The target is a family 2 glycosyl transferase from Planctomycetota.

Target sequence: MTPIADLHYAIIVPAWNEEAIIAQTVGQLRTIAENLGRPYELIVVDDASSDRTAEYAVAAGARVVRVEKRQIAAVRNAGGHASTAPYLIFVDADTWLPETVLRHALLELDRGAVGGGSRVAFDGRGGPLSEAFFEAFKVLWYAQELAAGCFIFMRRDAFIALKGFDEQWFAGEEFWMSKALKARGRFAFLSEEVVSSARKQRAGTGPRMMLTLLALTVWFAIGRRKPLQSREKLAFWYDGKREGKPIDLG

Starting nanobody (VHH), numbered sequentially along its chain: QVQLQESGGGLVQPGGSLRLSCTASESISSFIFMGWYRQISGKERELVARIKMRSGSTDYSDSVKGRFTITRDNTKNTVYLQMNSLKRGDTAVYYCNALKRTEGGYQQIWGQGTQVTVSS

Backbone model:
């Protein structure tokens, strides 16, 4: 068993019942990673799919890690812990990642960014209500430079220090991770776009969750313009979900 | 199989203008986006301009904002890149690029490239 001593980054793809798209997603990711020429690994984290997702991922050339978590944050965390690469690139199965965006993300990590994300263009498969919501919602995200869940990258040492994504949240986990990364150092919000559907967001996008995401975004916007003194609100989100260390926002 | 045919490249003086065209072999109204990348000698391929077909919204790299304009004509299945106030640093091979939705995901399509040279 030879350790993977020379890996520069890992691409981590969470997947549940994605047999229709996973082979093409893995193939596209492999092609762009091969074009960059840096040592990498591609990991599909299969969350107990009931279809041929894992089989197709292996056939397309991914290393498959099987878990049974039923929660996206936990699935991403399993992927992050499955690699020893110094950079982690999380990308959803239904997301198209341009080669230039991956190159730029790696460049920003090389330049000392602790993590980052990019803008998102929707492809119309998420349904009109969900896409209208997320088009409006991303204006707020861009103003605060928060990574979308479909594409977020970070240094592995920051991932480990933060204990990964907060598994107590079923939605908004990327929001907390973005905030936590920003507290540790420079966060690179890329001006380029990835392409994604709102399909997974639609599956979790009830009116209550939409209101929660909007309220959370507004509260972080207020704190961003003023020193964050709302520790009890941040503690409510973290402590109310689990006994975890609060993020020190300053 | 979708093909992209570029035209309009060539030699131009600094401060001059050039218009690139890219025609697709099928309807572009169903594409997610079309646009232009360029490869400056010795550098990596970079995005220049992109237009999203559903919304019509455009995106530009910082180095070309205010000088380049991307437009489309759905009836001709063509996108255009109007390049004004050209600089020597704009010398590159310009590639048309498109993203098409497929049953199994996405298909990226590239043109063959057209040379733009800005020199006196």
């Amino acid at each position: 068993m030879t350790p993977i001593a020379d890996l520069h980054y890992a691409i981590i793809v969470p997947a549940w019942n994605e047999e229709a798209i996973i082979a093409q997603t893995v193939g596209q990711l492999r092609t762009i990673a091969e074009n960059l020429g840096r040592p990498y690994e591609l990991i599909v984290v299969d969350d107990a799919s009931s279809d041929r997702t894992a089989e197709y991922a292996v056939a397309a050339g991914a290393r498959v890690v099987r878990v049974e978590k039923r929660q996206i944050a936990a699935v991403r965390n399993a992927g992050g812990h499955a690699s020893t690469a110094p950079y982690l690139i999380f990308v959803d199965a239904d997301t198209w990642l341009p080669e230039t965006v991956l190159r730029h993300a790696l460049l920003e990590l090389d330049r000392g960014a602790v993590g980052g994300g990019s803008r998102v263009a929707f492809d119309g498969r998420g349904g009109p209500l969900s896409e209208a919501f997320f088009e409006a919602f991303k204006v707020l995200w861009y103003a605060q430079e928060l990574a979308a869940g479909c594409f977020i990258f970070m240094r592995r040492d920051a991932f480990i220090a933060l204990k990964g994504f907060d598994e107590q949240w079923f939605a908004g986990e990327e929001f907390w991770m973005s905030k936590a990364l920003k507290a540790r150092g420079r966060f690179a919000f890329l001006s380029e776009e990835v392409v994604s559907s709102a399909r997974k967001q639609r599956a979790g996008t009830g009116p209550r969750m939409m209101l929660t995401l909007l309220a959370l975004t507004v509260w972080f916007a207020i704190g961003r313009r003023k020193p964050l003194q709302s520790r009890e609100k941040l503690a409510f989100w973290y402590d109310g979900k689990r006994e975890g260390k609060p993020i020190d926002l300053g | 199989q979708v093909q992209l045919q570029e035209s309009g490249g060539g030699l131009v003086q600094p401060g001059g203008s050039l218009r690139l065209s890219c025609t697709a072999s099928e309807s572009i109204s169903s594409f997610i986006f079309m646009g232009w990348y360029r490869q400056i000698s010795g550098k990596e391929r970079e995005l220049v301009a992109r237009i999203k077909m559903r919304s019509g919204s455009t995106d530009y790299s910082d180095s070309v904002k205010g000088r380049f304009t991307i437009t489309r004509d759905n009836t001709k299945n063509t996108v255009y890149l109007q390049m004004n106030s050209l600089k020597r640093g704009d010398t590159a091979v310009y590639y048309c690029n498109a993203l098409k939705r497929t049953e199994g995901g996405y298909q990226q399509i590239w043109g063959q490239g057209t040379q733009v040279t800005v020199s006196s």

All structures and changes in binding described here are computed predictions, not measurements.

## Variant 1: Ile32 and Arg50

Should the binder substitutions Ile32 to Met and Arg50 to Gln be adopted, the target is predicted to be held more weakly. In CDR1, Ile32 rests against target Asp123 and Val195, while Arg50 in CDR2 only grazes target Trp96 and Glu193. The variant cannot be placed reliably on the target, and neither substitution can be blamed individually. The starting design remains the incumbent, the best design so far.

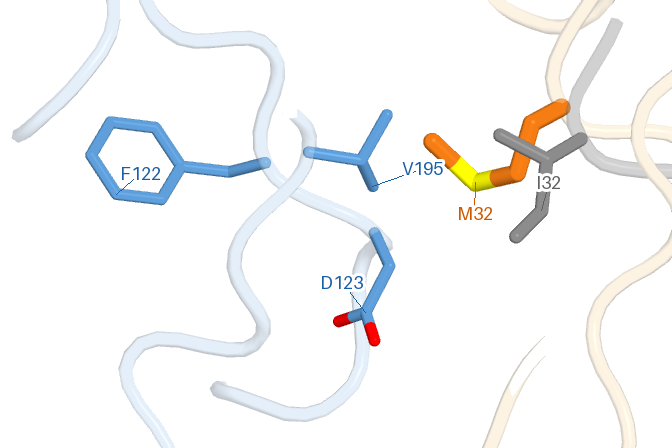
Ile32 to Met, with the old side chain gray, the new one orange, and target Phe122, Asp123 and Val195 blue. In every panel, a dashed line is a polar contact in that particular model; a bond that most other predictions lack is treated as absent in the text.

## Variant 2: Gly105

With Gly105 to His applied in CDR3, predicted binding is roughly maintained. Glycine makes a backbone hydrogen bond to target Gln24. Histidine instead lies against target Gln24 and Thr25 and hydrogen-bonds to Thr25, Gln28 and the Ala93 backbone. Binder Ile32, however, loses its packing with target Val195, so gains and losses may cancel. The incumbent stays.

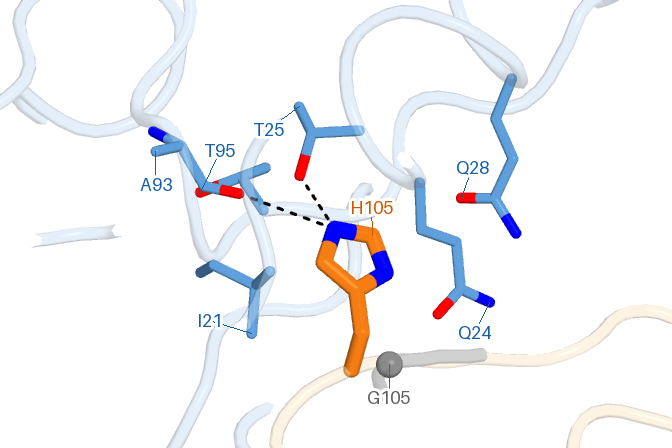
Gly105 to His near target Gln24, Thr25, Gln28 and Ala93.

## Variant 3: Leu99

Taken alone, Leu99 to Ile is expected to leave binding far weaker than the incumbent's. This CDR3 leucine sits against target Trp96 and Val195, and the variant yields no trustworthy bound structure. Isoleucine is similarly hydrophobic but branches nearer the backbone, which suggests that shape matters on this patch. Leucine is kept.

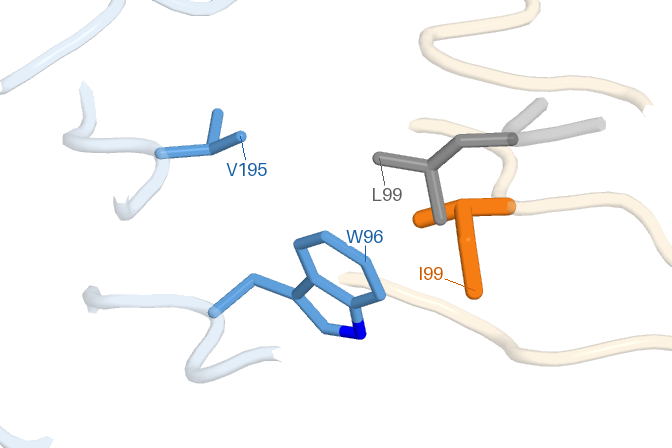
Leu99 to Ile beside target Trp96 and Val195.

## Variant 4: Arg101

For Arg101 to Lys in CDR3, the prediction is a probably neutral change. Arginine hydrogen-bonds to the backbone of target Asp123 and lies against the like-charged Arg125. Lysine forms a salt bridge with Asp123 but approaches target Arg202. Each thus seems to balance an attraction against a repulsion, and the incumbent keeps arginine.

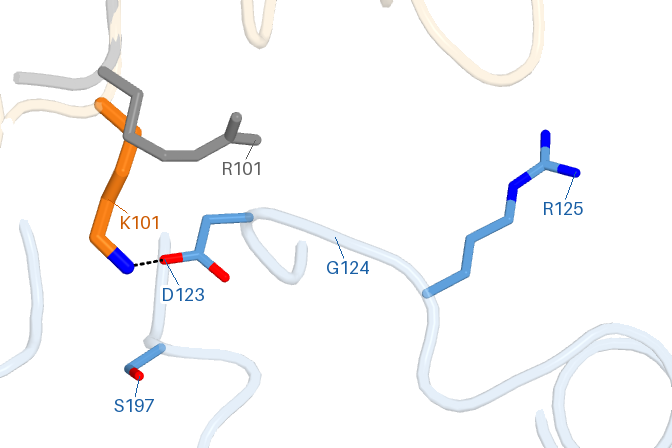
Arg101 to Lys among target Asp123, Gly124, Arg125 and Ser197.

## Variant 5: Gly104

Should Gly104 to Ala be adopted, the target is predicted to be held more tightly. Both residues merely brush target Ala20, Ile21 and Gln24, so direct contacts do not explain the gain. Alanine allows fewer backbone conformations than glycine and might steady CDR3. This variant becomes the incumbent.

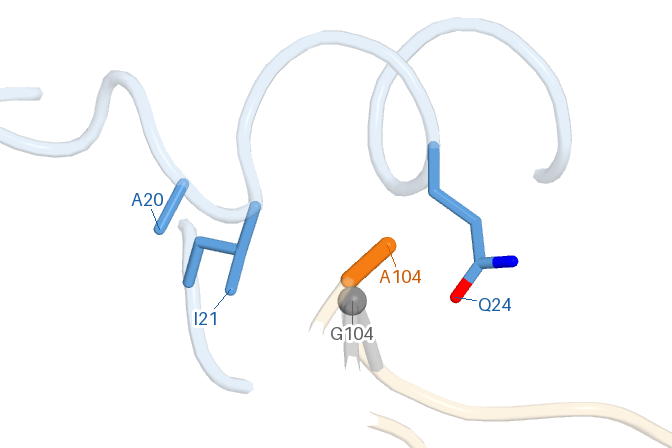
Gly104 to Ala near target Ala20, Ile21 and Gln24.

## Variant 6: Tyr106 and Gln107

With Tyr106 to Phe and Gln107 to Arg applied in CDR3, modelled binding is reduced. Phenylalanine preserves the ring's packing against target Trp96 and Val195 but, lacking a hydroxyl, gives up hydrogen bonds to target Asp123 and the Ser197 backbone. Position 107 has little contact either way. The missing hydroxyl is a plausible cause, though the pairing prevents a firm assignment. Neither substitution is kept.

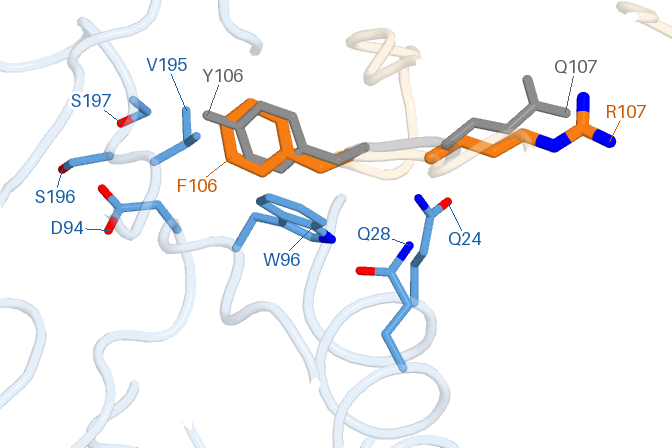
Tyr106 to Phe and Gln107 to Arg with target Gln24, Gln28, Trp96, Val195 and Ser197.

## Variant 7: Gln107 and Gln108

Taken together, Gln107 to His and Gln108 to Glu give a variant expected to bind more tightly than the incumbent. Local contacts hardly change: position 107 still skims target Gln24 and Gln28, and position 108 still leans on target Trp96. Binder Tyr106 gains packing with target Thr95, perhaps through a small adjustment of CDR3. Both substitutions carry forward, with their separate contributions unknown.

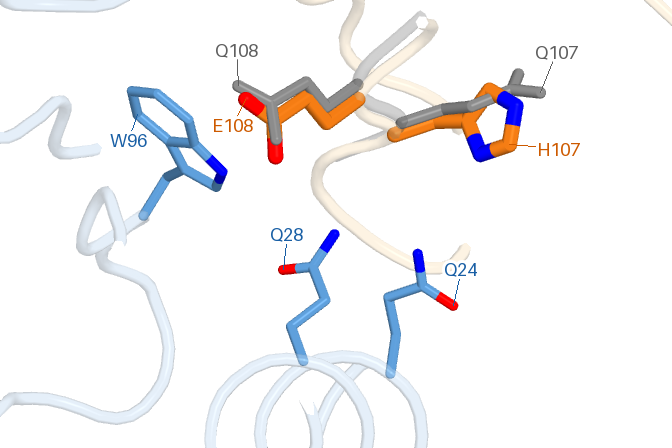
Gln107 to His and Gln108 to Glu beside target Gln24, Gln28 and Trp96.

## Variant 8: Gly105

For Gly105 to Asn, the prediction is a much worse binder. In this incumbent, glycine only grazes target Ile21. Asparagine adds hydrogen bonds to target Thr25 and the Ile21 backbone and meets Gln24, while binder Tyr106 loses its contact with target Thr95. The new bonds may come at a cost in loop geometry, but the contacts do not explain so large a drop. Glycine stays.

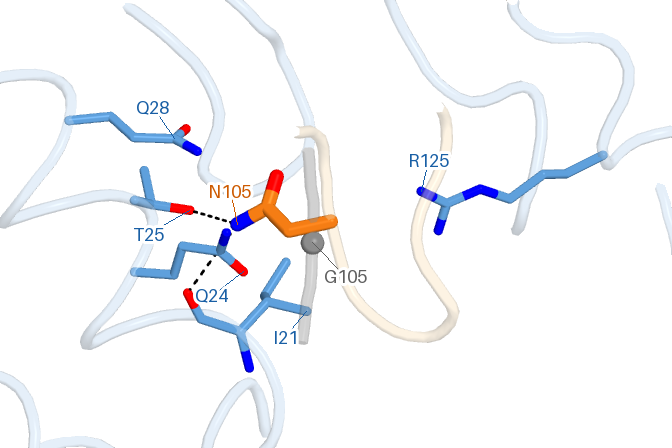
Gly105 to Asn near target Ile21, Gln24 and Thr25.

## Variant 9: Ile32 and Lys52

Should Ile32 to Met and Lys52 to Arg be adopted, the target is predicted to be held far more weakly. Methionine keeps the packing with target Asp123 and Val195, and arginine keeps the CDR2 salt bridge to target Glu193. Yet the binder shifts, and its Tyr106 loses contacts with target Gln28, Thr95 and Ser197. The longer side chains may preserve their own partners by displacing the rest of the interface. Both are discarded.

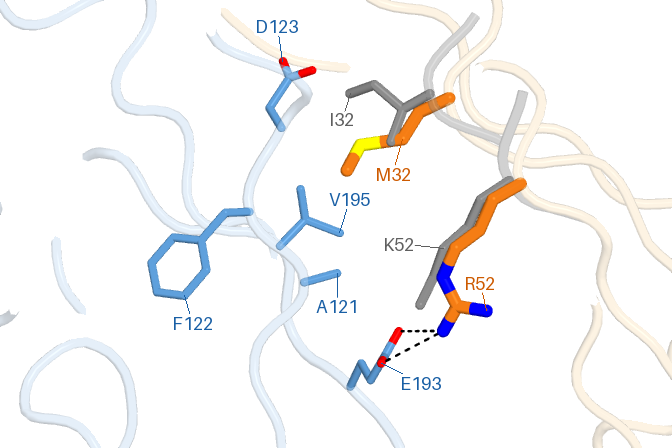
Ile32 to Met and Lys52 to Arg with target Asp123, Glu193 and Val195.

## Variant 10: Phe33 and Arg54

With Phe33 to Ile in CDR1 and Arg54 to Asp in CDR2 applied, computed binding is reduced. Isoleucine loses the aromatic packing against target Trp96. Aspartate contacts target Arg125 but forfeits arginine's packing with target Gly124 and salt bridge to Glu131. Either loss could matter, and a new salt bridge from binder Arg50 to target Glu193 apparently fails to compensate. The incumbent stands.

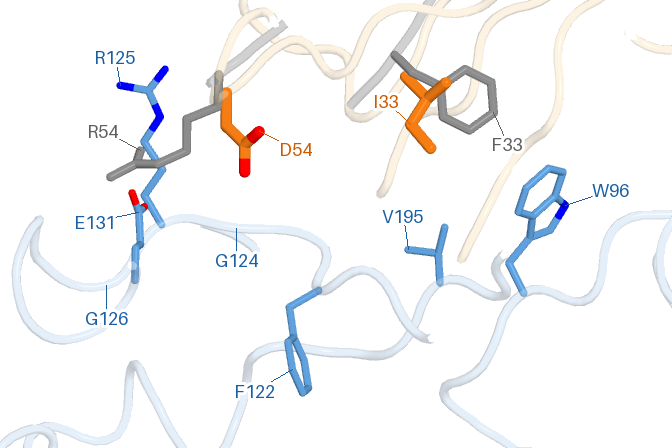
Phe33 to Ile and Arg54 to Asp with target Trp96, Arg125, Glu131 and Val195.

## Variant 11: Tyr106

Taken alone, the Tyr106 to Met variant is expected to bind far less tightly than the incumbent. Methionine keeps the backbone hydrogen bonds to target Gln24 and Gln28 and still reaches Trp96 and Val195. It loses packing with target Thr95 and Asp123, along with hydrogen bonds to Asp123 and the Ser197 backbone. A flexible hydrophobic chain seems a poor substitute for a rigid ring with a polar tip, and tyrosine is retained.

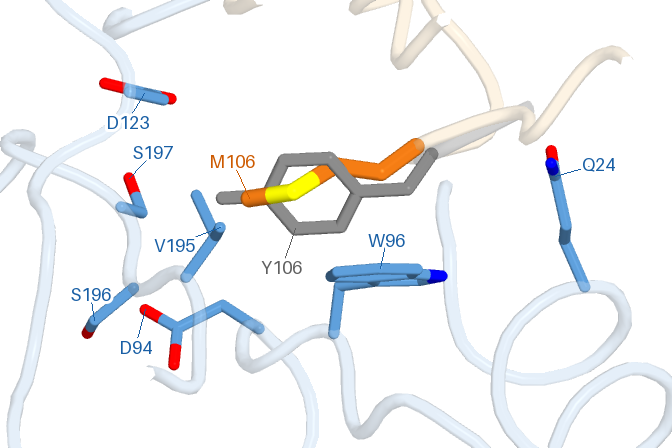
Tyr106 to Met among target Trp96, Asp123, Val195 and Ser197.

## Variant 12: Ala104

Ala104 to Thr is predicted to give a worse binder. Where alanine makes only glancing contact, threonine adds a hydrogen bond to target Gln24, so the contacts offer no explanation. Its branched side chain may suit the loop less well, or the bond may not repay the cost of shedding water. Alanine stays.

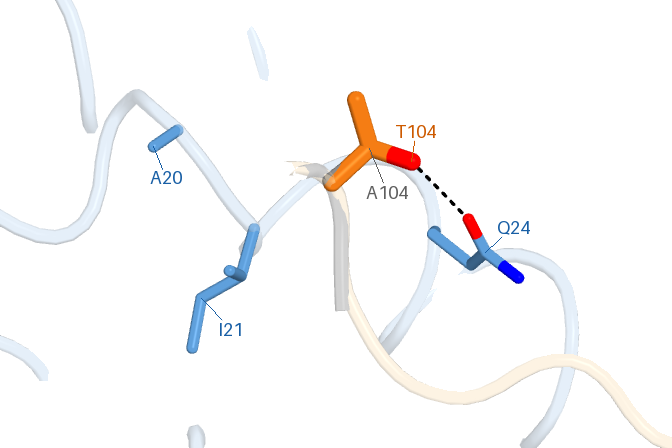
Ala104 to Thr near target Ala20, Ile21 and Gln24.

## Variant 13: Lys52

Should Lys52 to Tyr be adopted, the target is predicted to be held more tightly. Lysine's salt bridge to target Glu193 becomes a hydrogen bond, and the ring settles against target Ala121 and Glu193. Binder Phe33 also gains contact with target Val195. These strand residues appear to reward packing combined with a polar bond more than positive charge. Tyr52 joins the incumbent.

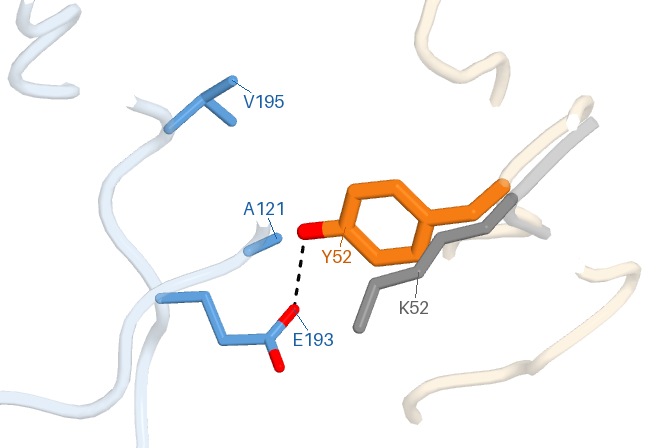
Lys52 to Tyr beside target Ala121, Glu193 and Val195.

## Variant 14: Thr102 and Tyr106

With Thr102 to Gln and Tyr106 to Lys applied, modelled binding is greatly reduced. Threonine scarcely meets the target, whereas glutamine hydrogen-bonds to target Gln24 and Arg125. Lysine forms a salt bridge with target Asp123 but loses tyrosine's contacts with Thr95 and Ser197, and binder Arg101 loses its own bridge to Asp123. Removal of tyrosine is the likelier cause, given variant 11, though it is not isolated here. The incumbent is unchanged.

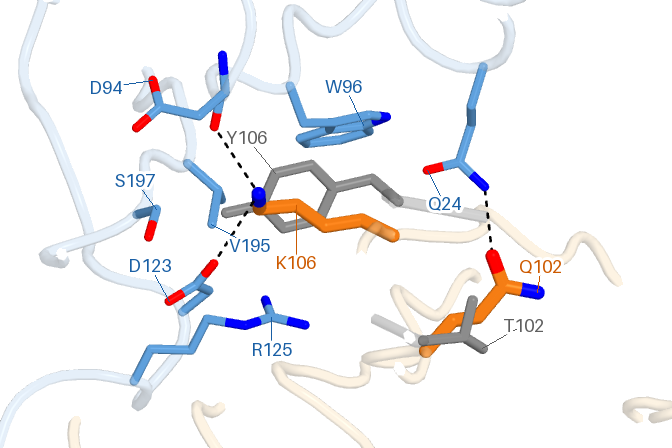
Thr102 to Gln and Tyr106 to Lys with target Gln24, Trp96, Asp123 and Arg125.

## Variant 15: Arg50 and Glu108

Taken together, Arg50 to Met and Glu108 to Arg give a variant expected to bind far less tightly than the incumbent. Glu108 rests on target Trp96, and Arg50 lies at the fringe of target Trp96 and Glu193. One charge is removed and another reversed, but no dependable complex emerges to show which matters. Neither substitution carries forward.

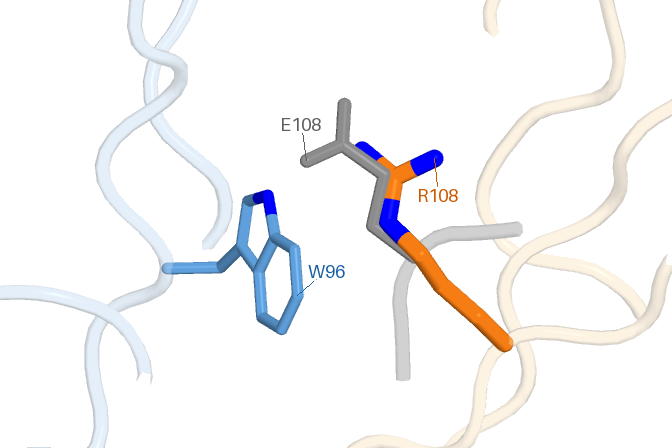
Glu108 to Arg beside target Trp96.

## Variant 16: Glu103

For Glu103 to Asp in CDR3, the prediction is a probably neutral change. Both acids form a salt bridge with target Arg125, suggesting that this pairing tolerates a shorter side chain. The incumbent keeps glutamate.

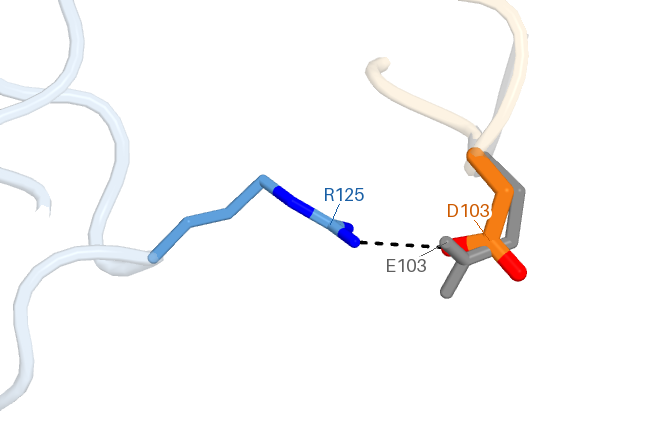
Glu103 to Asp beside target Arg125.

## The final design and what the target favors

The best design overall is variant 13, which carries Lys52 to Tyr, Gly104 to Ala, Gln107 to His and Gln108 to Glu. It is predicted to bind far better than the starting design, and its interface is modelled with confidence.

Final sequence: QVQLQESGGGLVQPGGSLRLSCTASESISSFIFMGWYRQISGKERELVARIYMRSGSTDYSDSVKGRFTITRDNTKNTVYLQMNSLKRGDTAVYYCNALKRTEAGYHEIWGQGTQVTVSS

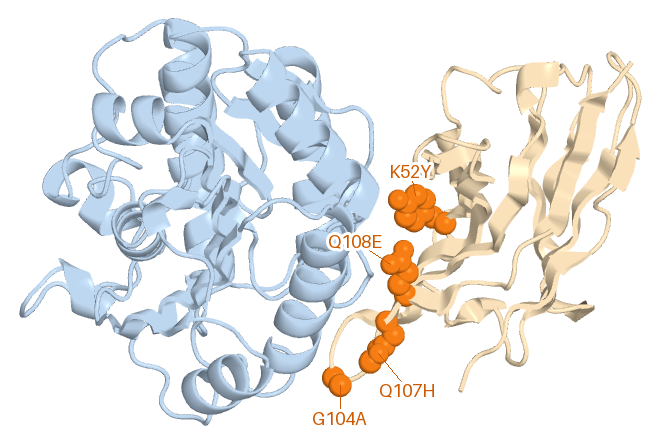
The final complex, with the target pale blue, the binder pale orange and side chains that differ from the start as orange spheres.

The predictions favor a binder that closely covers target Trp96 and Val195, using Ile32, an aromatic Phe33, Leu99 and Tyr106. Position 106 appears to need both ring and hydroxyl, since it also bonds to target Asp123 and nearby backbone. Tyrosine likewise suits position 52, facing target Ala121 and Glu193. In CDR3, alanine is preferred at 104 and glycine suffices at 105, while His107 and Glu108, favored as a pair, meet target Gln24 and Trp96 respectively.

Around this core, salt bridges join binder Glu44, Arg54, Arg101 and Glu103 to target Arg103, Glu131, Asp123 and Arg125, in that order. Binder positions 101 and 103 tolerate the charge-preserving swaps tried.

The predictions argue against replacing Tyr106, and against isoleucine at 99, threonine at 104 and asparagine at 105. Changes at 32, 33, 50 and 54, and arginine at 52, 107 or 108, are suspect but were tried only in pairs. Extra hydrogen bonds from positions 104 and 105 bring no predicted gain, so preserving the fit around target Trp96 and Val195 should come first.